# An antibody Fv against a muconolactone isomerase domain

The surface covered by this antibody Fv centred on an alanine-rich helix of its target, a muconolactone isomerase domain-containing protein from Pseudomonadota. A leucine-bearing patch and a polar edge of strands and loops bordered the helix.

Target sequence: MQVLLHAHLRKPDRMSNQEFFGAWKQESAAVAAGVAAGVIQKVWKVPGRYEVIAIVEVESVEQIDALTHSLPLFKLGYDFMCDFQWTLLGSYEEWSQRLEVLAGE

Starting design: VH: EVQLVQSGAEVKKPGSSVKVSCKASGGNVKKPYSSWVRQAPGQGLEWMGGIIPVFDTINYAQKFQGRVTITADESTSTAYMELSSLRSEDTAVYYCARLVVSLREPPQWHYSWGQGTLVTVSS VL: NFMLTQPHSVSESPGKTVTISCTRSSGSIGNNDVYWYQQRPGSAPTTVIYRDDKRPSGVPDRFSGSIDSSSNSASLTISGLKTEDEADYYCQSVDSSRRALVFGGGTKLTVL

Folding the sequences together gives this model.
Amino acid sequence: MQVLLHAHLRKPDRMSNQEFFGAWKQESAAVAAGVAAGVIQKVWKVPGRYEVIAIVEVESVEQIDALTHSLPLFKLGYDFMCDFQWTLLGSYEEWSQRLEVLAGE
Amino acid sequence: EVQLVQSGAEVKKPGSSVKVSCKASGGNVKKPYSSWVRQAPGQGLEWMGGIIPVFDTINYAQKFQGRVTITADESTSTAYMELSSLRSEDTAVYYCARLVVSLREPPQWHYSWGQGTLVTVSS
Amino acid sequence: NFMLTQPHSVSESPGKTVTISCTRSSGSIGNNDVYWYQQRPGSAPTTVIYRDDKRPSGVPDRFSGSIDSSSNSASLTISGLKTEDEADYYCQSVDSSRRALVFGGGTKLTVL
């Protein structure tokens, strides 16, 4: 099933840029591996914000937590600055087919 | 500049197994993200499977499920592919490919390939 | 599951431009990144384009990649053809639903 990830990083006021972006640099290497291997279907950085949008393929809801906890930001203990929102995505084609039935009645 | 060196050519009998190694050196070699691809004589590239240590995942192509085992040893920066129950149609060059991730200028985010390992399966 | 279809062969004269297509059979070509590999006879593949349109270090800028959503295809374009460009070329994408790499069948480029 496809899920949308909207990730927001909140840089702590007293954290240096070197530490903040250094942690993100490690995360970016894992993201690259995920994209190349098909764990992450597509990923974008939101301009002007510390935000990332991704389409991720999972087999179950339990995989959402497993993937999240495997990421370097979480393994390195930077989870406190992460705000991740996951949204389930359905097939619009399947919805369109269902509309034929719904509109008939 | 990541360099991938694979183990040497092998001649095998039908029904046996082969284990090919792929050692990485240079660049950042601490996290071997490996994919295995084979090429039979005169044929195209065929994906066999891959290992993604950061996500603790291993994926195999359906065709090879049950016959292929892919492993990695992070301490030696070496990945392994083992193919069992060999047949004559398994005669091919076996390649390892590793994801190179560099944020240096210019950034690199692509596979680097080993030199290939010829495996010949004959009676 | 989807397939990537490439022309079996293409040929062109030195100094000219060639385009090799890679058509995705189902799902959008834009859903997953496309890679291109060059393989000279007797040699391992090398990456010439990654993530649709980017070149690794050392790949000449006469190699370019593109995506066409309307034909659901990727293309490798080689301008200023040289005899050393004679090779097999493979496109590759990813099937996220299977977490599997998908290769095109390959295209033999002849430079006459």
């Amino acid at each position: 099933m496809q899920v949308l990830l909207h990730a927001h990083l909140r840089k702590p006021d007293r954290m240096s840029n070197q530490e903040f972006f250094g942690a993100w640099k490690q995360e970016s290497a894992a993201v690259a591996a995920g994209v190349a291997a098909g764990v992450i279907q597509k990923v974008w950085k939101v301009p002007g914000r510390y935000e990332v949008i991704a389409i991720v393929e999972v087999e179950s809801v339990e995989q959402i937590d497993a993937l999240t906890h495997s990421l370097p930001l979480f393994k390195l203990g930077y989870d406190f600055m992460c705000d991740f929102q996951w949204t389930l995505l359905g097939s619009y084609e399947e919805w369109s087919q269902r509309l034929e039935v719904l509109a008939g009645e | 500049e990541v360099q991938l060196v694979q183990s040497g050519a092998e001649v095998k009998k039908p029904g046996s197994s082969v284990k090919v190694s792929c050692k990485a050196s240079g660049g950042n070699v601490k996290k071997p993200y490996s994919s295995w691809v084979r090429q039979a004589p005169g044929q195209g590239l065929e994906w066999m499977g891959g290992i993604i240590p950061v996500f603790d995942t291993i994926n195999y192509a359906q065709k090879f499920q049950g016959r292929v085992t892919i492993t990695a040893d992070e301490s030696t920066s070496t990945a392994y592919m083992e193919l069992s129950s060999l047949r004559s149609e398994d005669t091919a060059v076996y390649y390892c490919a590793r994801l190179v991730v560099s944020l240096r200028e210019p950034p690199q985010w692509h596979y680097s390939w080993g030199q290939g390992t010829l495996v010949t399966v004959s009676s | 599951n989807f397939m990537l279809t490439q022309p079996h062969s293409v040929s062109e004269s030195p100094g000219k431009t060639v385009t090799i297509s890679c058509t995705r059979s189902s799902g959008s070509i834009g859903n997953n990144d496309v890679y291109w590999y060059q393989q000279r006879p007797g040699s391992a593949p090398t990456t010439v384009i990654y993530r649709d349109d980017k070149r690794p270090s050392g790949v000449p800028d006469r190699f370019s990649g593109s995506i066409d959503s309307s034909s659901n295809s990727a293309s490798l374009t080689i301008s200023g053809l040289k005899t050393e460009d004679e090779a097999d070329y493979y496109c590759q994408s990813v099937d996220s639903s299977r977490r599997a790499l998908v290769f095109g069948g390959g295209t033999k480029l002849t430079v006459l």

All structures and outcomes described here were computed, and none was measured. Numbering is sequential along each chain. Binder residues are marked heavy or light, and unmarked residues belong to the target. Each candidate was built from the running best, initially the starting design, and ranked against it.

## The alanine-rich helix and its borders

Candidate 1 combined heavy L99F with light V94W, and the modelled interaction became much weaker. Heavy L99 in CDR-H3 had rested on target A32, A33 and A36, while light V94 in CDR-L3 had grazed V35 through G38. The variant could not be placed reliably. Alanines let a partner approach closely, so larger rings may have lacked room, although neither mutation was tested alone.

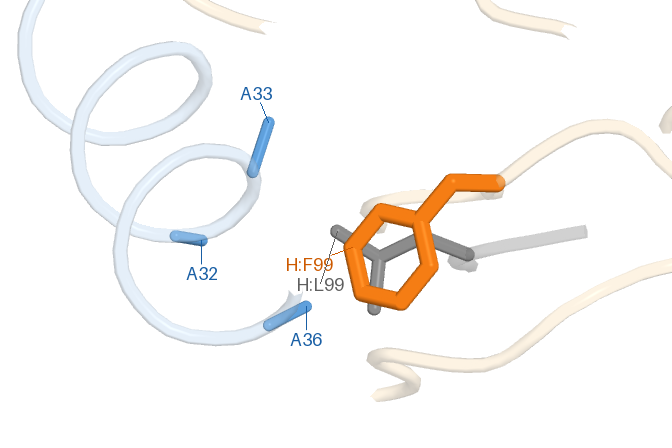
Heavy L99F beside target A32, A33 and A36, with the old side chain gray, the new one orange and target residues blue. In every panel, a dashed line is a polar contact in that particular model; the text follows the consensus of the predictions, so the two can differ.

Heavy W109R and light N31S, in candidate 2, greatly weakened the modelled interaction. The CDR-H3 tryptophan had covered A32 and V35, whereas the CDR-L1 asparagine had only brushed Q41 and K42. No dependable pose emerged. Bringing a charge to a nonpolar patch was a plausible cause, but the serine could have contributed.

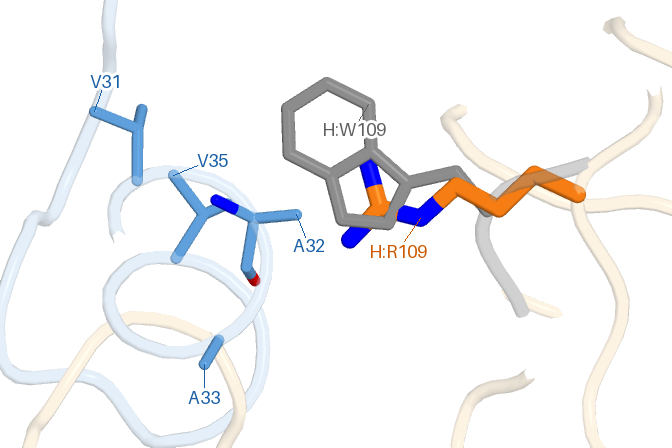
Heavy W109R, overlaid on the earlier pose, beside target V31, A32, A33 and V35.

With heavy Y33R and heavy Y111H, candidate 3 had a far weaker modelled interaction. The tyrosines had lain against A33 and A36, respectively, and their replacements could not be positioned with confidence. An alanine methyl group offers no partner for a charge or hydrogen bond, which may have disfavored this more polar pair.

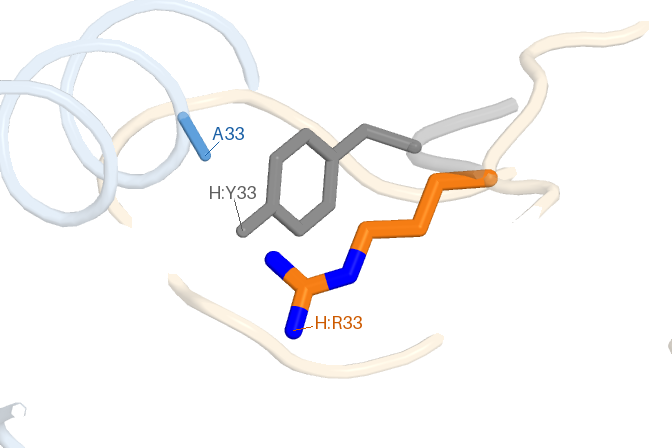
Heavy Y33R, overlaid on the earlier pose, beside target A33.

Candidate 4 paired heavy W109R with heavy Y111F and weakened the modelled interaction sharply. The original rings had covered A32, V35 and A36; the new arrangement was uncertain. Phenylalanine preserved the ring of tyrosine, so suspicion fell mainly on the arginine shared with candidate 2.

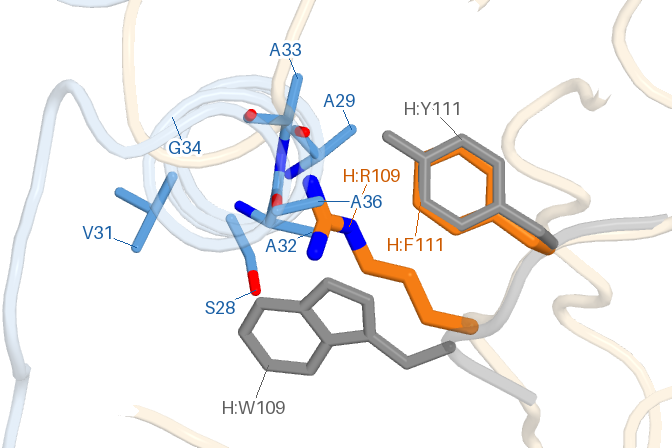
Heavy W109R and heavy Y111F, overlaid on the earlier pose, near target residues including A32, A33 and A36.

Light V94L alone, candidate 5, made the modelled interaction much weaker. Valine had only skimmed V35, A36, A37 and G38 at the end of the helix, yet leucine left no trustworthy pose. The site probably had little tolerance for a longer, differently branched side chain, a reading that also fitted the tryptophan in candidate 1.

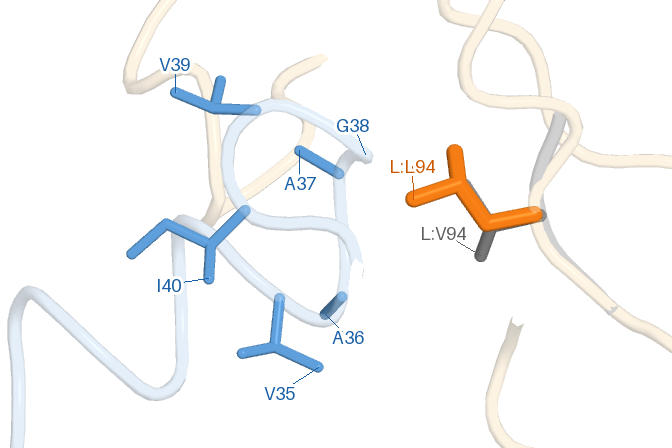
Light V94L, overlaid on the earlier pose, beside target V35 through I40.

For candidate 6, heavy L99M with light N32P, the modelled interaction was far weaker. The leucine had sat on A32, A33 and A36, and the asparagine had just reached Q41. No reliable new contacts could be assigned. Flexible methionine may have fitted the alanines less well, or proline may have distorted CDR-L1.

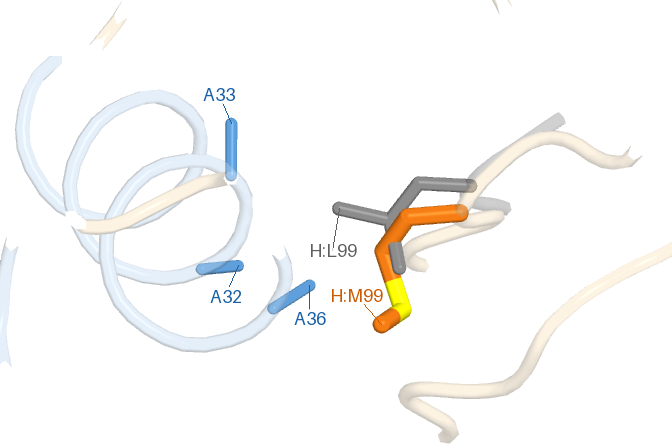
Heavy L99M, overlaid on the earlier pose, beside target A32, A33 and A36.

Candidate 7 carried heavy F55L and heavy W109R, and its modelled interaction weakened greatly. Heavy F55 in CDR-H2 had bridged A30, G34, L67 and L71, while heavy W109 had covered A32 and V35. With both rings gone, no convincing pose remained. Heavy W109R had now accompanied large losses with different partners, implicating it without isolating it.

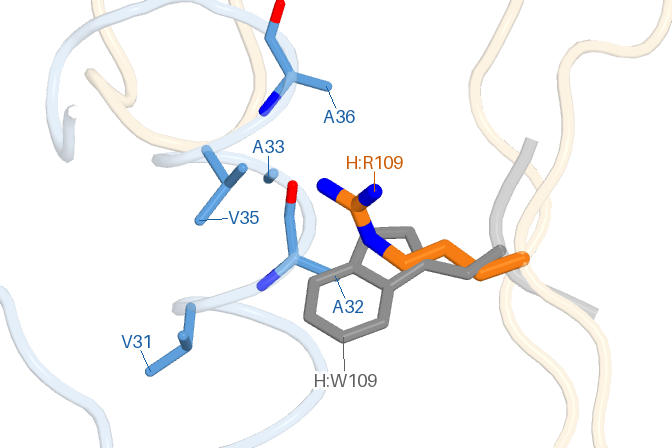
Heavy W109R, overlaid on the earlier pose, near target residues including A32 and V35.

Heavy L103I gave candidate 8 a weaker modelled interaction. Either isomer leaned on K25, but heavy V54 lost its backbone hydrogen bond to K75, and heavy F55 lost contact with A30. Branching nearer the backbone may have shifted CDR-H3 and altered how the neighboring loop sat.

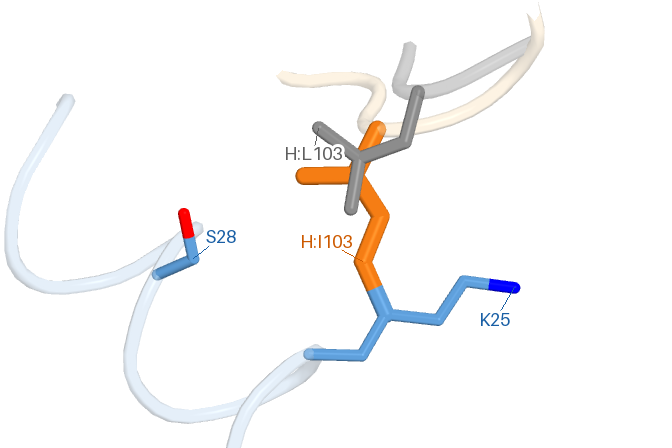
Heavy L103I beside target K25 and S28.

## The leucine patch and the polar edge

In candidate 9, heavy F55I weakened the modelled interaction. Where phenylalanine had spanned A30, G34, L67 and L71, isoleucine retained only L67. Heavy K31 also came near the similarly charged K75. Hydrophobicity alone seemed insufficient here, as the patch apparently favored the reach and breadth of a ring.

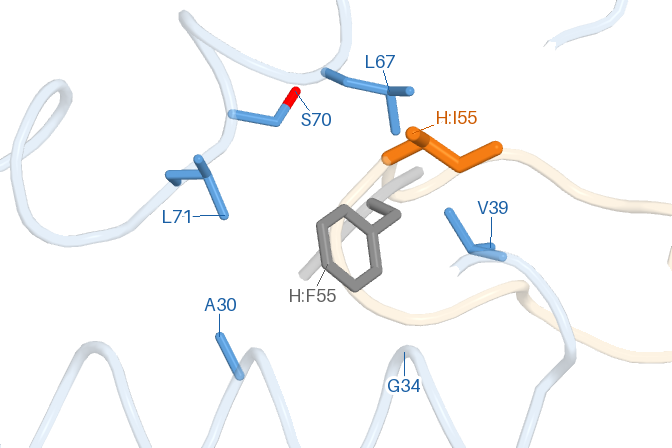
Heavy F55I among target residues including A30, G34, L67 and L71.

Candidate 10 introduced light D52W, and the modelled interaction got weaker. The CDR-L2 aspartate had made glancing contact with K42, while tryptophan found no lasting partner. Elsewhere, heavy P53 settled on A33 and A37, heavy I52 left A37, heavy V54 lost both A30 and its hydrogen bond to K75, and heavy K31 approached K75. Exchanging a negative charge near lysine for bulk may have shifted the whole Fv.

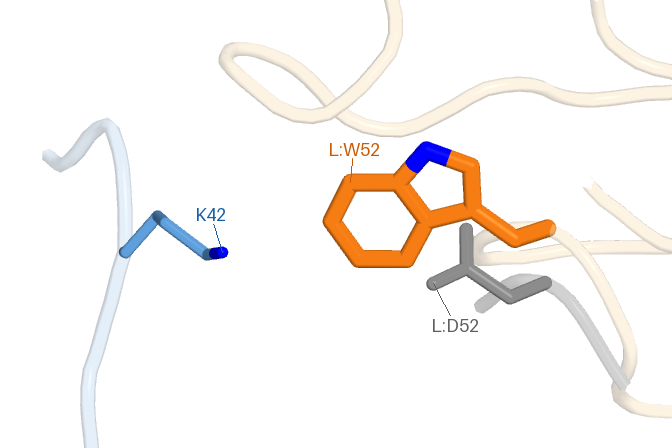
Light D52W beside target K42.

Light S96L left candidate 11 with a much weaker modelled interaction. Serine had nestled against Q41, and the leucine variant had no dependable placement. A small polar side chain probably suited this edge better than a bulky nonpolar one. The starting design remained the running best.

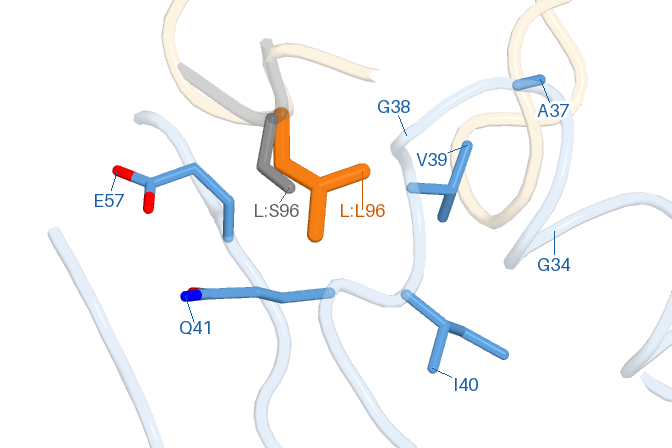
Light S96L, overlaid on the earlier pose, near target residues including V39, Q41 and E57.

Candidate 12 introduced heavy T57M, and the modelled interaction got stronger. Threonine had made no consistent contact, whereas methionine lightly touched V39, Q63 and L67. Light R99 also gained a salt bridge with E59. The longer, flexible side chain and the new ion pair apparently outweighed the loss of the heavy V54 hydrogen bond to K75 and the approach of heavy K31 to that lysine. This candidate became the running best, and heavy T57M was carried forward.

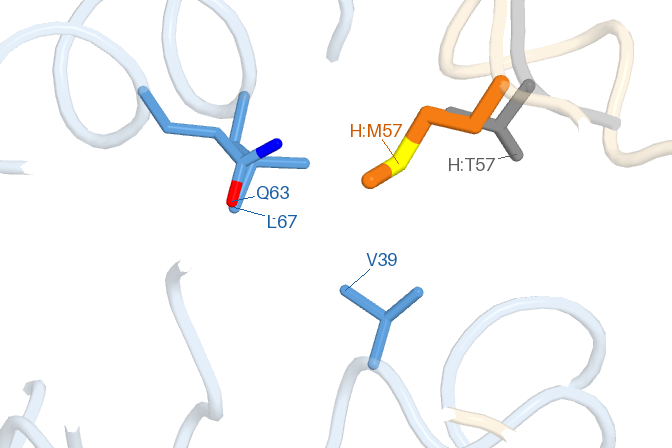
Heavy T57M beside target V39, Q63 and L67.

With light S97T, candidate 13 left the modelled interaction essentially unchanged. Both small hydroxyl-bearing residues merely brushed E57. Heavy W109 lost contact with V31, and light S96 with Q41, so the contacts did not fully explain the even result. The mutation was not kept.

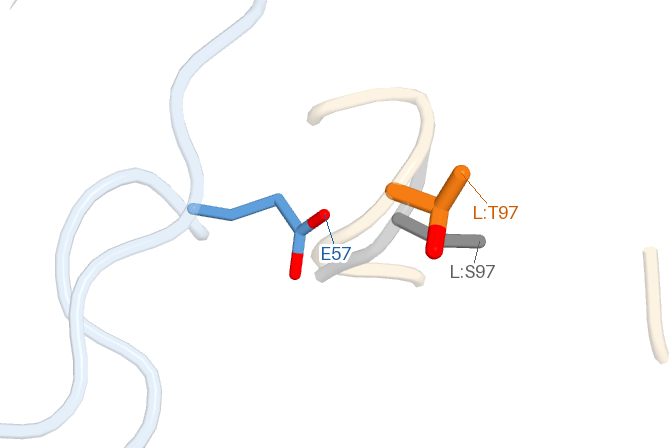
Light S97T beside target E57.

## The heavy-chain loops along the helix

Heavy F55N and heavy Y111L, together in candidate 14, made the modelled interaction far weaker. In the running best, heavy F55 had lain against L67, S70 and L71, while heavy Y111 had only grazed A36. The variant's pose was uncertain. A short polar amide probably suited the leucine patch poorly, consistent with the cost of removing the ring in candidate 9, though heavy Y111L may have shared responsibility.

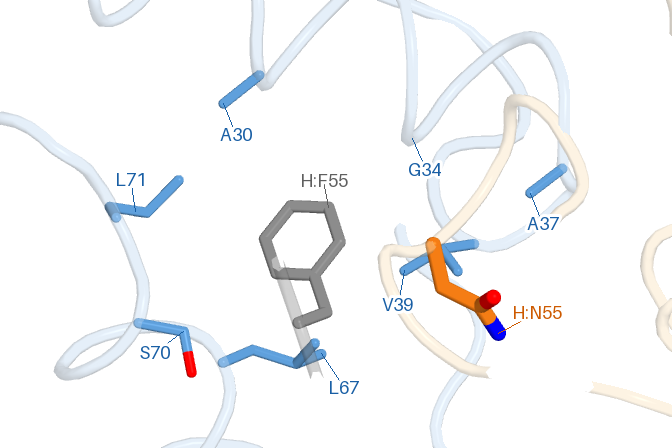
Heavy F55N, overlaid on the earlier pose, near target residues including L67, S70 and L71.

Candidate 15 combined heavy L103F with heavy Y111F and strengthened the modelled interaction. Heavy F103 kept the leucine's contact with K25 and added S28, while heavy F111 sat firmly on A36, which tyrosine had only skimmed. The broader ring may have covered more helix, and removing the hydroxyl may have eased the approach to alanine. Neither could be credited alone, and both were kept. The result also supported blaming the arginine in candidate 4.

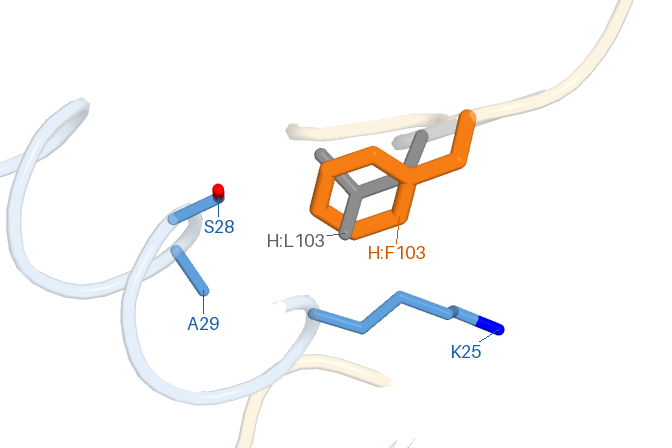
Heavy L103F beside target K25, S28 and A29.

## The whole interface

Candidate 15 was the overall best, carrying heavy T57M, heavy L103F and heavy Y111F. Its modelled interaction was much stronger than that of the starting design, and its interface was predicted with confidence.

Final design: VH: EVQLVQSGAEVKKPGSSVKVSCKASGGNVKKPYSSWVRQAPGQGLEWMGGIIPVFDMINYAQKFQGRVTITADESTSTAYMELSSLRSEDTAVYYCARLVVSFREPPQWHFSWGQGTLVTVSS VL: NFMLTQPHSVSESPGKTVTISCTRSSGSIGNNDVYWYQQRPGSAPTTVIYRDDKRPSGVPDRFSGSIDSSSNSASLTISGLKTEDEADYYCQSVDSSRRALVFGGGTKLTVL

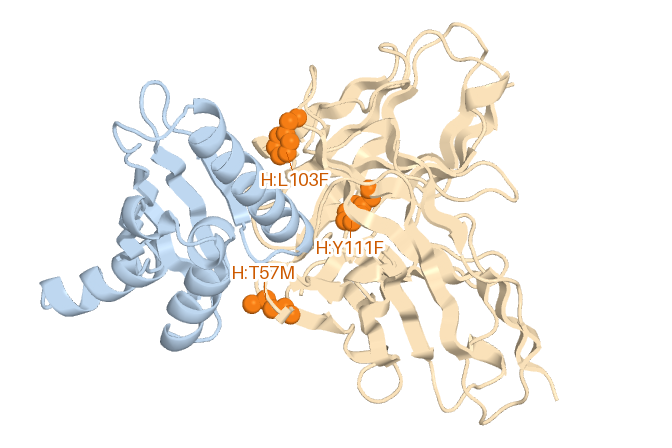
The final complex, with the target pale blue, the binder pale orange and side chains that differ from the start as orange spheres.

The predictions favored closely fitted, largely nonpolar cover for the helix: heavy Y33 on A33, A36 and A37, heavy L99 on A32, A33 and A36, and heavy W109 on A32 and V35. Heavy F103 and heavy F111 extended that cover with phenyl rings. Evidence for these preferences came mostly from paired mutations. Around L67, single mutations supported an aromatic ring at heavy 55 and a long, flexible methionine at heavy 57.

At the polar edge, the favored design paired light D33 with K42 and used light R99 to hydrogen-bond with Q63 and the E57 backbone, although neither binder position was varied. The predictions favored keeping light V94 and light S96 small, and avoiding tryptophan at light 52, isoleucine at heavy 55 or heavy 103, and charged replacements for the rings facing the alanines.